Designing a nanobody against a Pseudomonas ABM domain protein

The target is an ABM domain-containing protein from Pseudomonas. Its site pairs a helical surface, including L71, L79 and F83, with a strand running from L90 to D95. Acidic E68, E72 and E84 accompany these hydrophobic residues.

Target sequence: MAIRRPLEHQLLIQSRPGHEAALAELLDRLISAAHQLPGCQSYEVQLPATTSDVWRLRGRWADSASLEAYLELPEQHLLGEIFERHALSLQACIDEAPSLGHTYREAS

Starting nanobody: QVQLQESGGGLVQPGGSLRLSCAASGSISRLFAVGWYRQPPGKQREWVATIFYFGLIQYADSVKGRFAISRDNAKNTVYLQMNDLKPEDTAVYYCNAENMRRESWGQGTQVTVSS

Co-folded model of the target and the binder:
Amino acid sequence: MAIRRPLEHQLLIQSRPGHEAALAELLDRLISAAHQLPGCQSYEVQLPATTSDVWRLRGRWADSASLEAYLELPEQHLLGEIFERHALSLQACIDEAPSLGHTYREAS
Amino acid sequence: QVQLQESGGGLVQPGGSLRLSCAASGSISRLFAVGWYRQPPGKQREWVATIFYFGLIQYADSVKGRFAISRDNAKNTVYLQMNDLKPEDTAVYYCNAENMRRESWGQGTQVTVSS
Repeated sequence: MAIRRPLEHQLLIQSRPGHEAALAELLDRLISAAHQLPGCQSYEVQLPATTSDVWRLRGRWADSASLEAYLELPEQHLLGEIFERHALSLQACIDEAPSLGHTYREAS
Repeated sequence: QVQLQESGGGLVQPGGSLRLSCAASGSISRLFAVGWYRQPPGKQREWVATIFYFGLIQYADSVKGRFAISRDNAKNTVYLQMNDLKPEDTAVYYCNAENMRRESWGQGTQVTVSS
């Protein structure tokens, strides 16, 4: 059995003014679906500070197969709706293969 | 950084079809977006089509209804099906991959539409 580090992905979403409730609703649906998957270790949203319109989502996945299952969820289409209707921008950082040795630490 | 290689270009008559392929050296399901750009002779490179990892697809107005972008995650390949080709579609076509901190370009494949 190969020992692999957990994989992390992040989303940065800049909300349109006044769309915060709609964005939160769509993200809740995506996060709820993610939590149903085996291998989801955590999936959290950091709401914007009072002077910011940027939402940060961080998902942690036990292995590469778990992350791929998340990326294949039908609920991924909710990000398309967010991108077109509720966000000024959307960026993603999705981890590379485990052989690249990425290390995760919160508040490091 | 993912490496990209285009293929499928060539010479075709007006009204014809070609399918371009963009093979990636790694998983395309982990790329934020994969897109096609083209550079006509003597002109600036222009955007053609994009597919986002969450399934959204966008096209430039000049190619809507004639071109179709798609992907095969198992083969790490993105395709551009080009139908009803016109002389103004003549260009070097480039594949582009984007993740939050990285952008990669292929070497390009020539498409020539000529009577």

All structures and binding effects here are computed, and none is measured. Numbering is sequential along each chain, with no antibody scheme applied. Each step makes substitutions in the reference, the best nanobody so far, and is compared with it. Residues belong to the nanobody unless marked as the target's.

Step 1. In CDR1, R30 hydrogen-bonds to target S64, forms a salt bridge with target E68 and touches target I94, while F32 lies on target L90, Q91 and A92. In CDR3, N99 hydrogen-bonds to the target's I94 backbone. What do R30Y, F32Y and N99F do?

Prediction: A large loss, with no reliable pose. The new rings can replace neither the arginine's charge nor the asparagine's hydrogen bond, which may explain it.

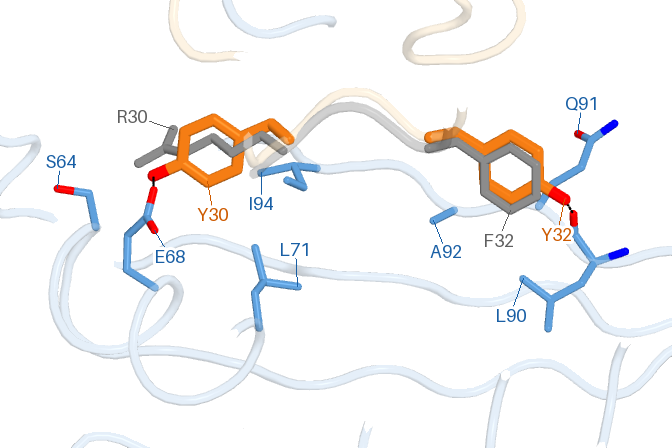
R30Y and F32Y near target S64, E68 and A92, with old side chains gray, new ones orange and target residues blue. These views use one predicted model apiece and draw its polar contacts as dashes; the discussion ignores those that don't recur across predictions.

Step 2. S27 in CDR1 grazes target E68, and F52 in CDR2 rests on target F83. How does S27R with F52I fare?

Prediction: Predicted affinity decreases sharply, and the placement is uncertain. Isoleucine may fit target F83 less well than a flat ring does.

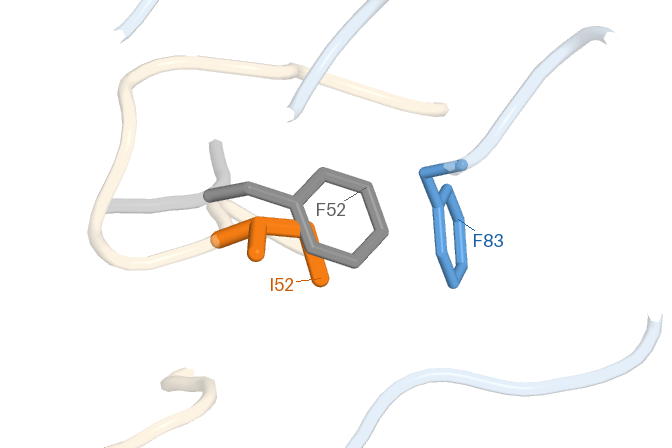
F52I beside target F83.

Step 3. F54 in CDR2 sits against target Q76, L79, G80 and F83. N99 holds its hydrogen bond, and R102 in CDR3 has no lasting contact. What about F54L, N99Y and R102K?

Prediction: The set is predicted to be very harmful, leaving no trustworthy pose. Leucine may underfill the helical patch, and tyrosine may crowd the strand.

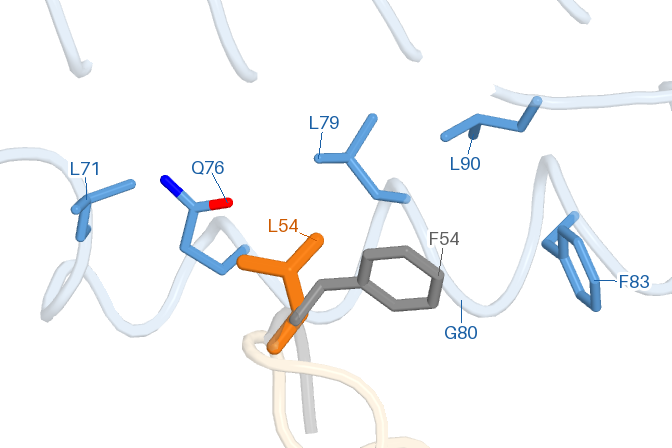
F54L laid onto the earlier pose, near target Q76, L79, G80 and F83.

Step 4. In CDR2, Y53 spans target L71, L79, A92 and I94, and L56 covers target G80, F83 and E84. What follows from Y53T and L56Q?

Prediction: Another large loss, without a dependable pose. Both substitutions probably remove hydrophobic cover from the site.

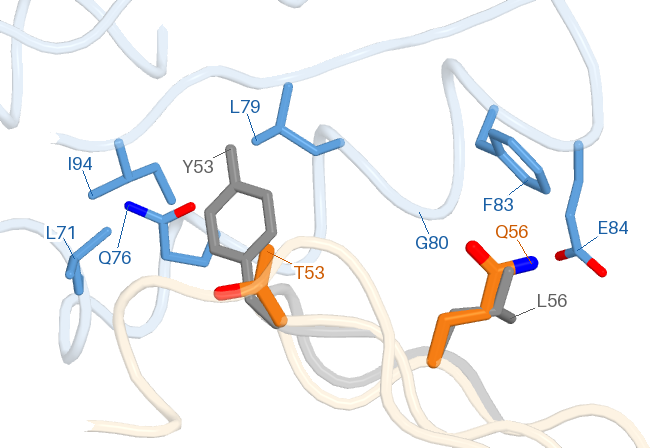
Y53T and L56Q laid onto the earlier pose, near target L71, L79, F83 and I94.

Step 5. Neither L31 in CDR1 nor R101 in CDR3 touches the target consistently. Do L31Y and R101Y matter?

Prediction: Predicted affinity increases, and this becomes the reference. Y31 brushes target I94 and E96, Y101 brushes target Y104, and R30 gains target L67, although N99 loses its hydrogen bond. The rings may extend the interface's edge, but such light contacts explain little.

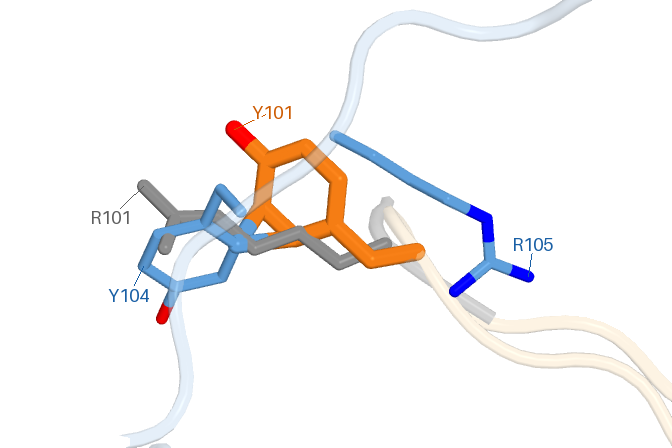
R101Y near target Y104 and R105.

Step 6. L56 now lies on target F83 and E84, and Y101 just reaches target Y104. What happens with L56G and Y101R?

Prediction: A large predicted loss, with the binding mode unresolved. Glycine removes the leucine's packing, a plausible cause, though undoing R101Y may contribute.

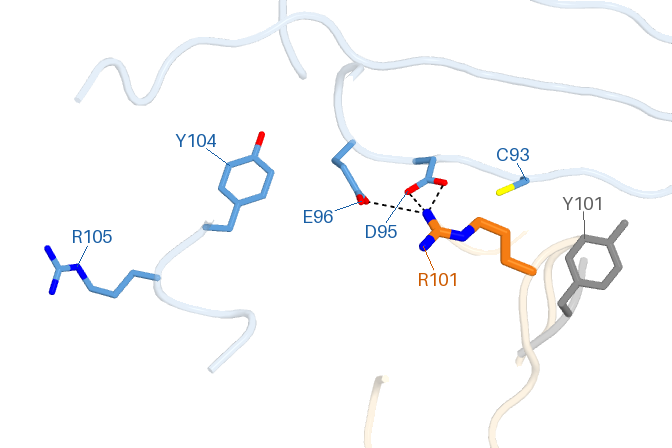
Y101R near target C93, Y104 and R105.

Step 7. F54 occupies its helical patch. M100 in CDR3 contacts target L12, Q91, A92 and C93, with a backbone-to-backbone hydrogen bond to that A92. How do F54S and M100P do?

Prediction: Predicted affinity decreases steeply, and no convincing pose emerges. Serine gives up the ring, and proline, lacking a backbone NH, likely disrupts pairing with the strand.

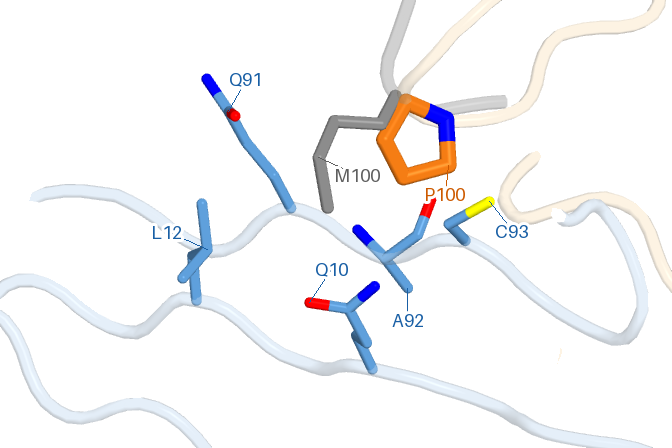
M100P laid onto the earlier pose, near target L12, A92 and C93.

Step 8. Y31 lightly touches target I94 and E96, while R102 remains free. What do Y31V and R102N bring?

Prediction: A gain, and both are carried forward. V31 has no regular contact and N102 only skims target E96, so the contacts leave this unexplained.

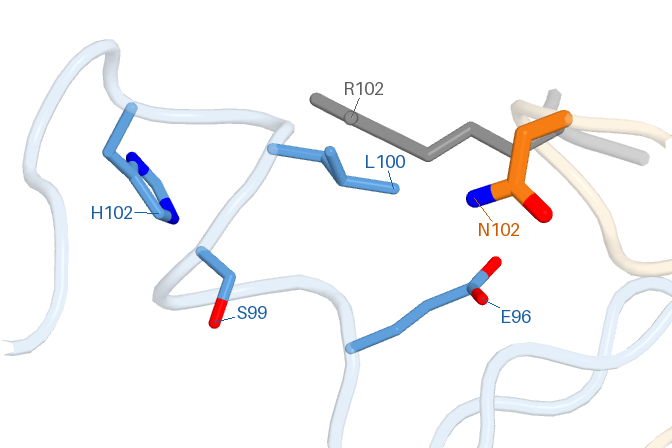
R102N near target E96, S99, L100 and H102.

Step 9. A33 in CDR1 makes no persistent contact, and N102 skims target E96. What is the effect of A33N and N102R?

Prediction: The pair is predicted to be harmful. Neither new residue engages the target, and the pose moves. V31 gains target A92 and C93, and R30 trades target L67 for L71, but the hydrogen bonds to target E68 and S64 disappear, perhaps accounting for the loss.

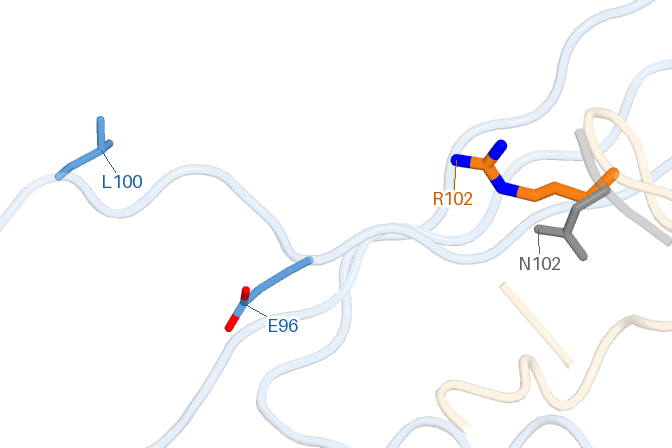
N102R near target E96 and L100.

Step 10. V31 and CDR3's E103 both lack stable contacts. What comes of V31Y and E103D?

Prediction: Predicted affinity decreases. Neither replacement settles on the target. Y53 hydrogen-bonds to target H9 but leaves target I94, and R30 leaves target L67, possibly a poor exchange of hydrophobic contact.

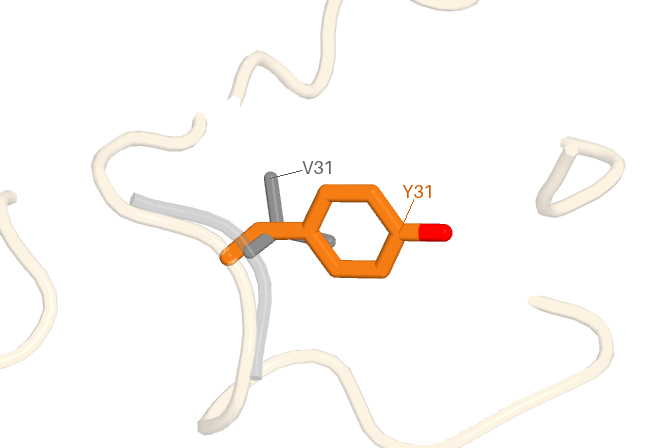
V31Y, with no target residue close enough to draw.

Step 11. S29 in CDR1 hydrogen-bonds to target E68. R30 bonds to target S64, touches target L67 and I94, and forms salt bridges with target E68 and D95. Y53 still spans helix and strand. What about S29K, R30Q and Y53R?

Prediction: A large loss, with no credible pose. Glutamine cannot keep the salt bridges, and R53 would likely put charge among hydrophobic residues.

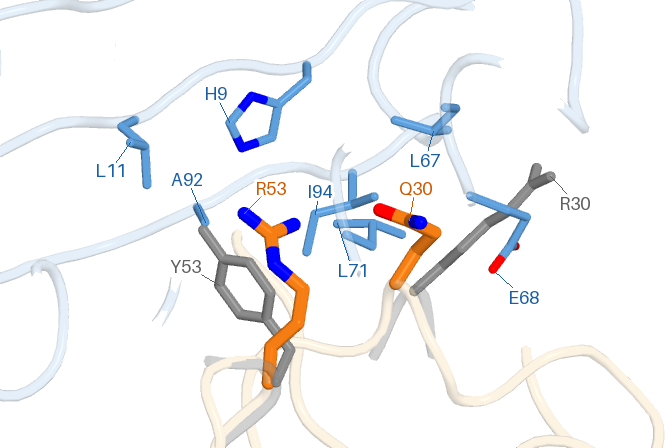
Y53R and R30Q laid onto the earlier pose, near target E68, L71 and I94.

Step 12. S29 has its hydrogen bond to target E68, while V31 and E103 are unengaged. How do S29I, V31Y and E103D fare together?

Prediction: They are predicted to be helpful, and all enter the reference. The pose shifts. I29 and D103 have no steady partner, but Y31 now hydrogen-bonds to target E68 and lies against target L71, I94 and D95. R30 leaves target S64, L67 and E68 for a salt bridge with target E72 and a hydrogen bond to the target's L71 backbone. Y53 gains target L11.

Only S29I separates this from step 10, so it makes the difference in this background. Releasing target E68 from the serine may let the tyrosine move in.

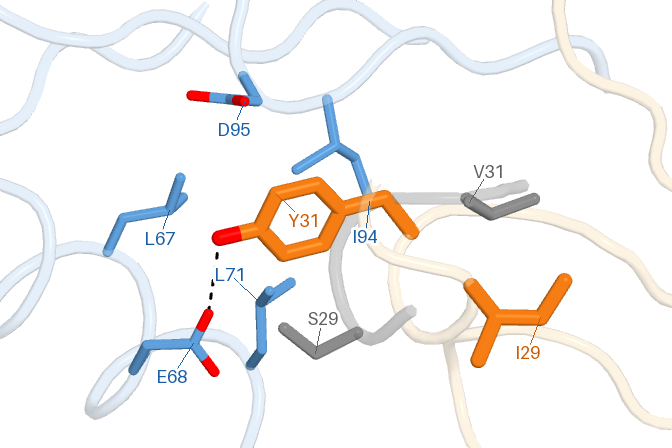
V31Y and S29I near target E68, L71, I94 and D95.

Step 13. R30 now holds target L71 and E72, and F52 remains on target F83. What do R30Y and F52L do?

Prediction: Predicted affinity decreases greatly, and the pose is in doubt. Losing the salt bridge, the ring contact or both could be responsible.

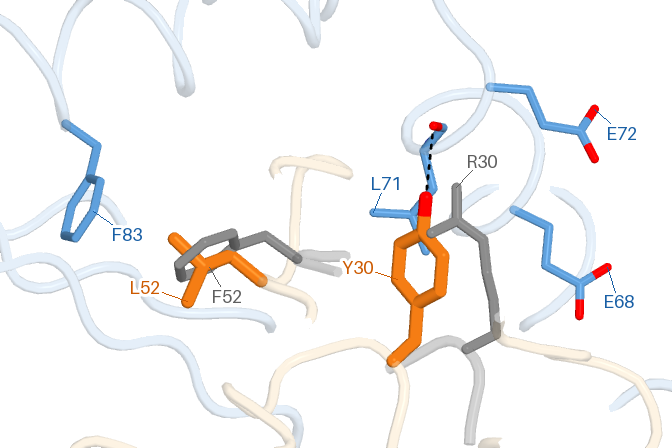
R30Y and F52L near target L71, E72 and F83.

Step 14. Y31 bonds to target E68 beside target L71, I94 and D95. N99 grazes target A92 and C93, and Y101 rests on target C93 and Y104. What happens with Y31F, N99L and Y101F?

Prediction: A loss. In a shifted pose, both phenylalanines disengage and R30 loses its polar contacts. L99 meets target C93, S27 bonds to target E68, and I29 reaches target E68 and L71, apparently without compensating. The tyrosine hydroxyls may help hold the reference's arrangement.

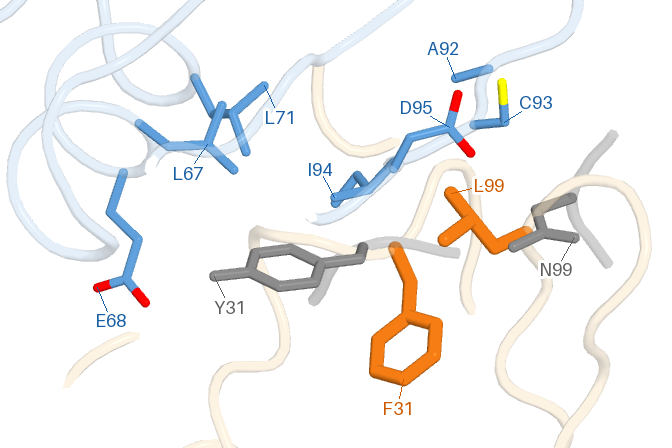
Y31F and N99L near target E68, L71, C93 and I94.

Step 15. F52 touches target F83, Y53 covers target L11, L71, L79, A92 and I94, and Y101 sits on target C93 and Y104. How about F52W, Y53Q and Y101Q?

Prediction: The combination is predicted to be very harmful. The pose changes, with W52 extending to target L90, Q91 and A92, and Q53 bonding to the target's A92 backbone. However, Q101 makes only faint contact, Y31 and position 53 lose target L71, and F54 loses target G80 and F83. New strand contacts seem not to repay the lost helical packing.

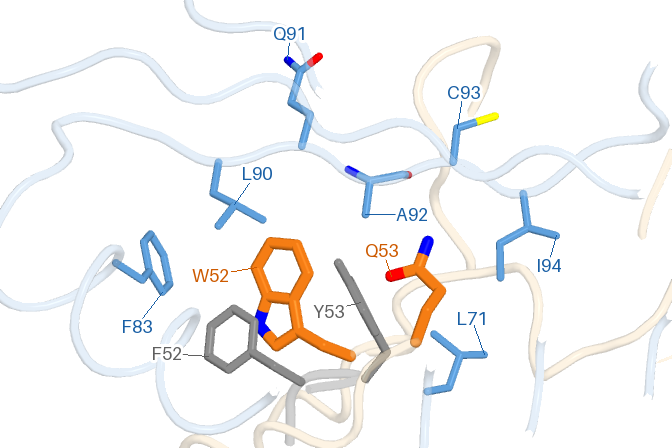
Y53Q and F52W near target L71, F83, A92 and I94.

Step 16. R30 engages target L71 and E72, and Y101 engages target C93 and Y104. What results from R30K and Y101G?

Prediction: A large loss, with no well-defined pose. Lysine keeps the charge but may not reproduce arginine's hydrogen-bond geometry, and glycine removes the ring entirely.

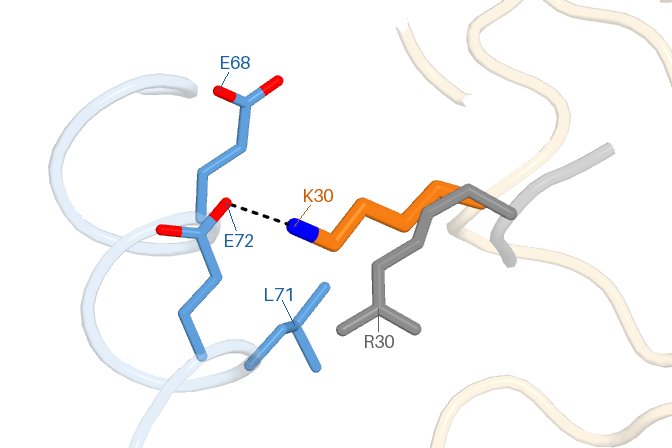
R30K near target E68, L71 and E72.

Step 17. F54 nestles among target Q76, L79, G80, F83 and L90, while N99 only brushes target A92 and C93. What do F54Y and N99L do?

Prediction: Predicted affinity decreases sharply, with no reliable placement. Since L99 still allows a pose in step 14, suspicion falls on burying the added hydroxyl at position 54.

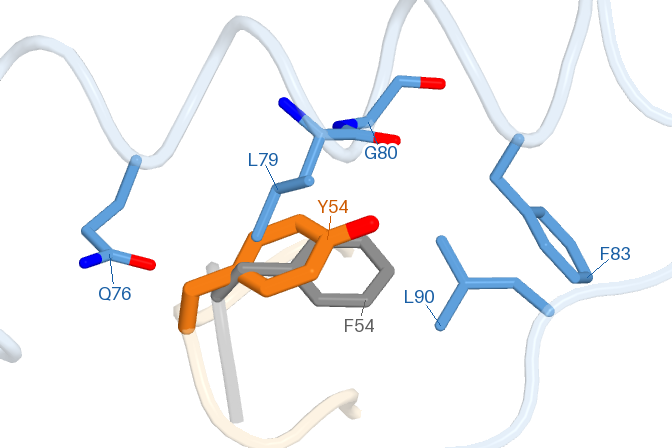
F54Y laid onto the earlier pose, near target Q76, L79, G80, F83 and L90.

The best design is that of step 12, carrying S29I, L31Y, R101Y, R102N and E103D. It shows a large predicted gain over the start, and its interface is modelled with confidence.

Final nanobody: QVQLQESGGGLVQPGGSLRLSCAASGSIIRYFAVGWYRQPPGKQREWVATIFYFGLIQYADSVKGRFAISRDNAKNTVYLQMNDLKPEDTAVYYCNAENMYNDSWGQGTQVTVSS

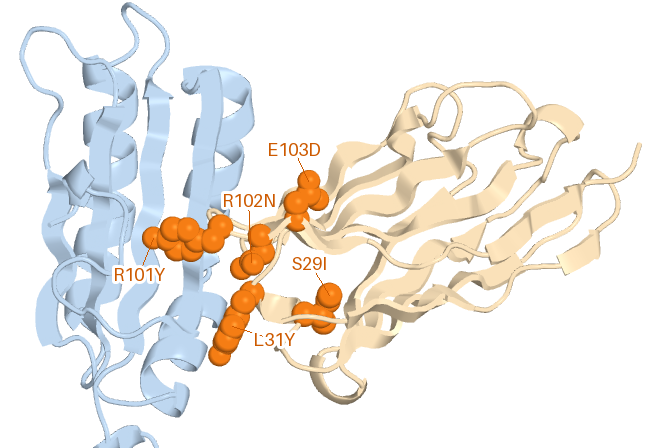
The final complex, with the target pale blue, the nanobody pale orange and side chains that differ from the start as orange spheres.

Because substitutions come in groups, most preferences at single positions are inferences. The predictions favor a hydrophobic CDR2: F52 on target F83, Y53 between target L71 and I94, F54 against target L79 and G80, and L56 beside target F83, with nearby Q58 hydrogen-bonding to target E84. In CDR1, they favor R30 for target E72 and Y31 for target E68, the latter accompanied by I29. In CDR3, they favor M100, with its backbone paired to target A92, and Y101 over target C93 and Y104.

They disfavor smaller or more polar side chains in the CDR2 cluster, and even close substitutes such as tryptophan at 52, tyrosine at 54 or lysine at 30 appear only in designs with large predicted losses. Proline at 100 and bulky hydrophobic residues at 99 also look best avoided.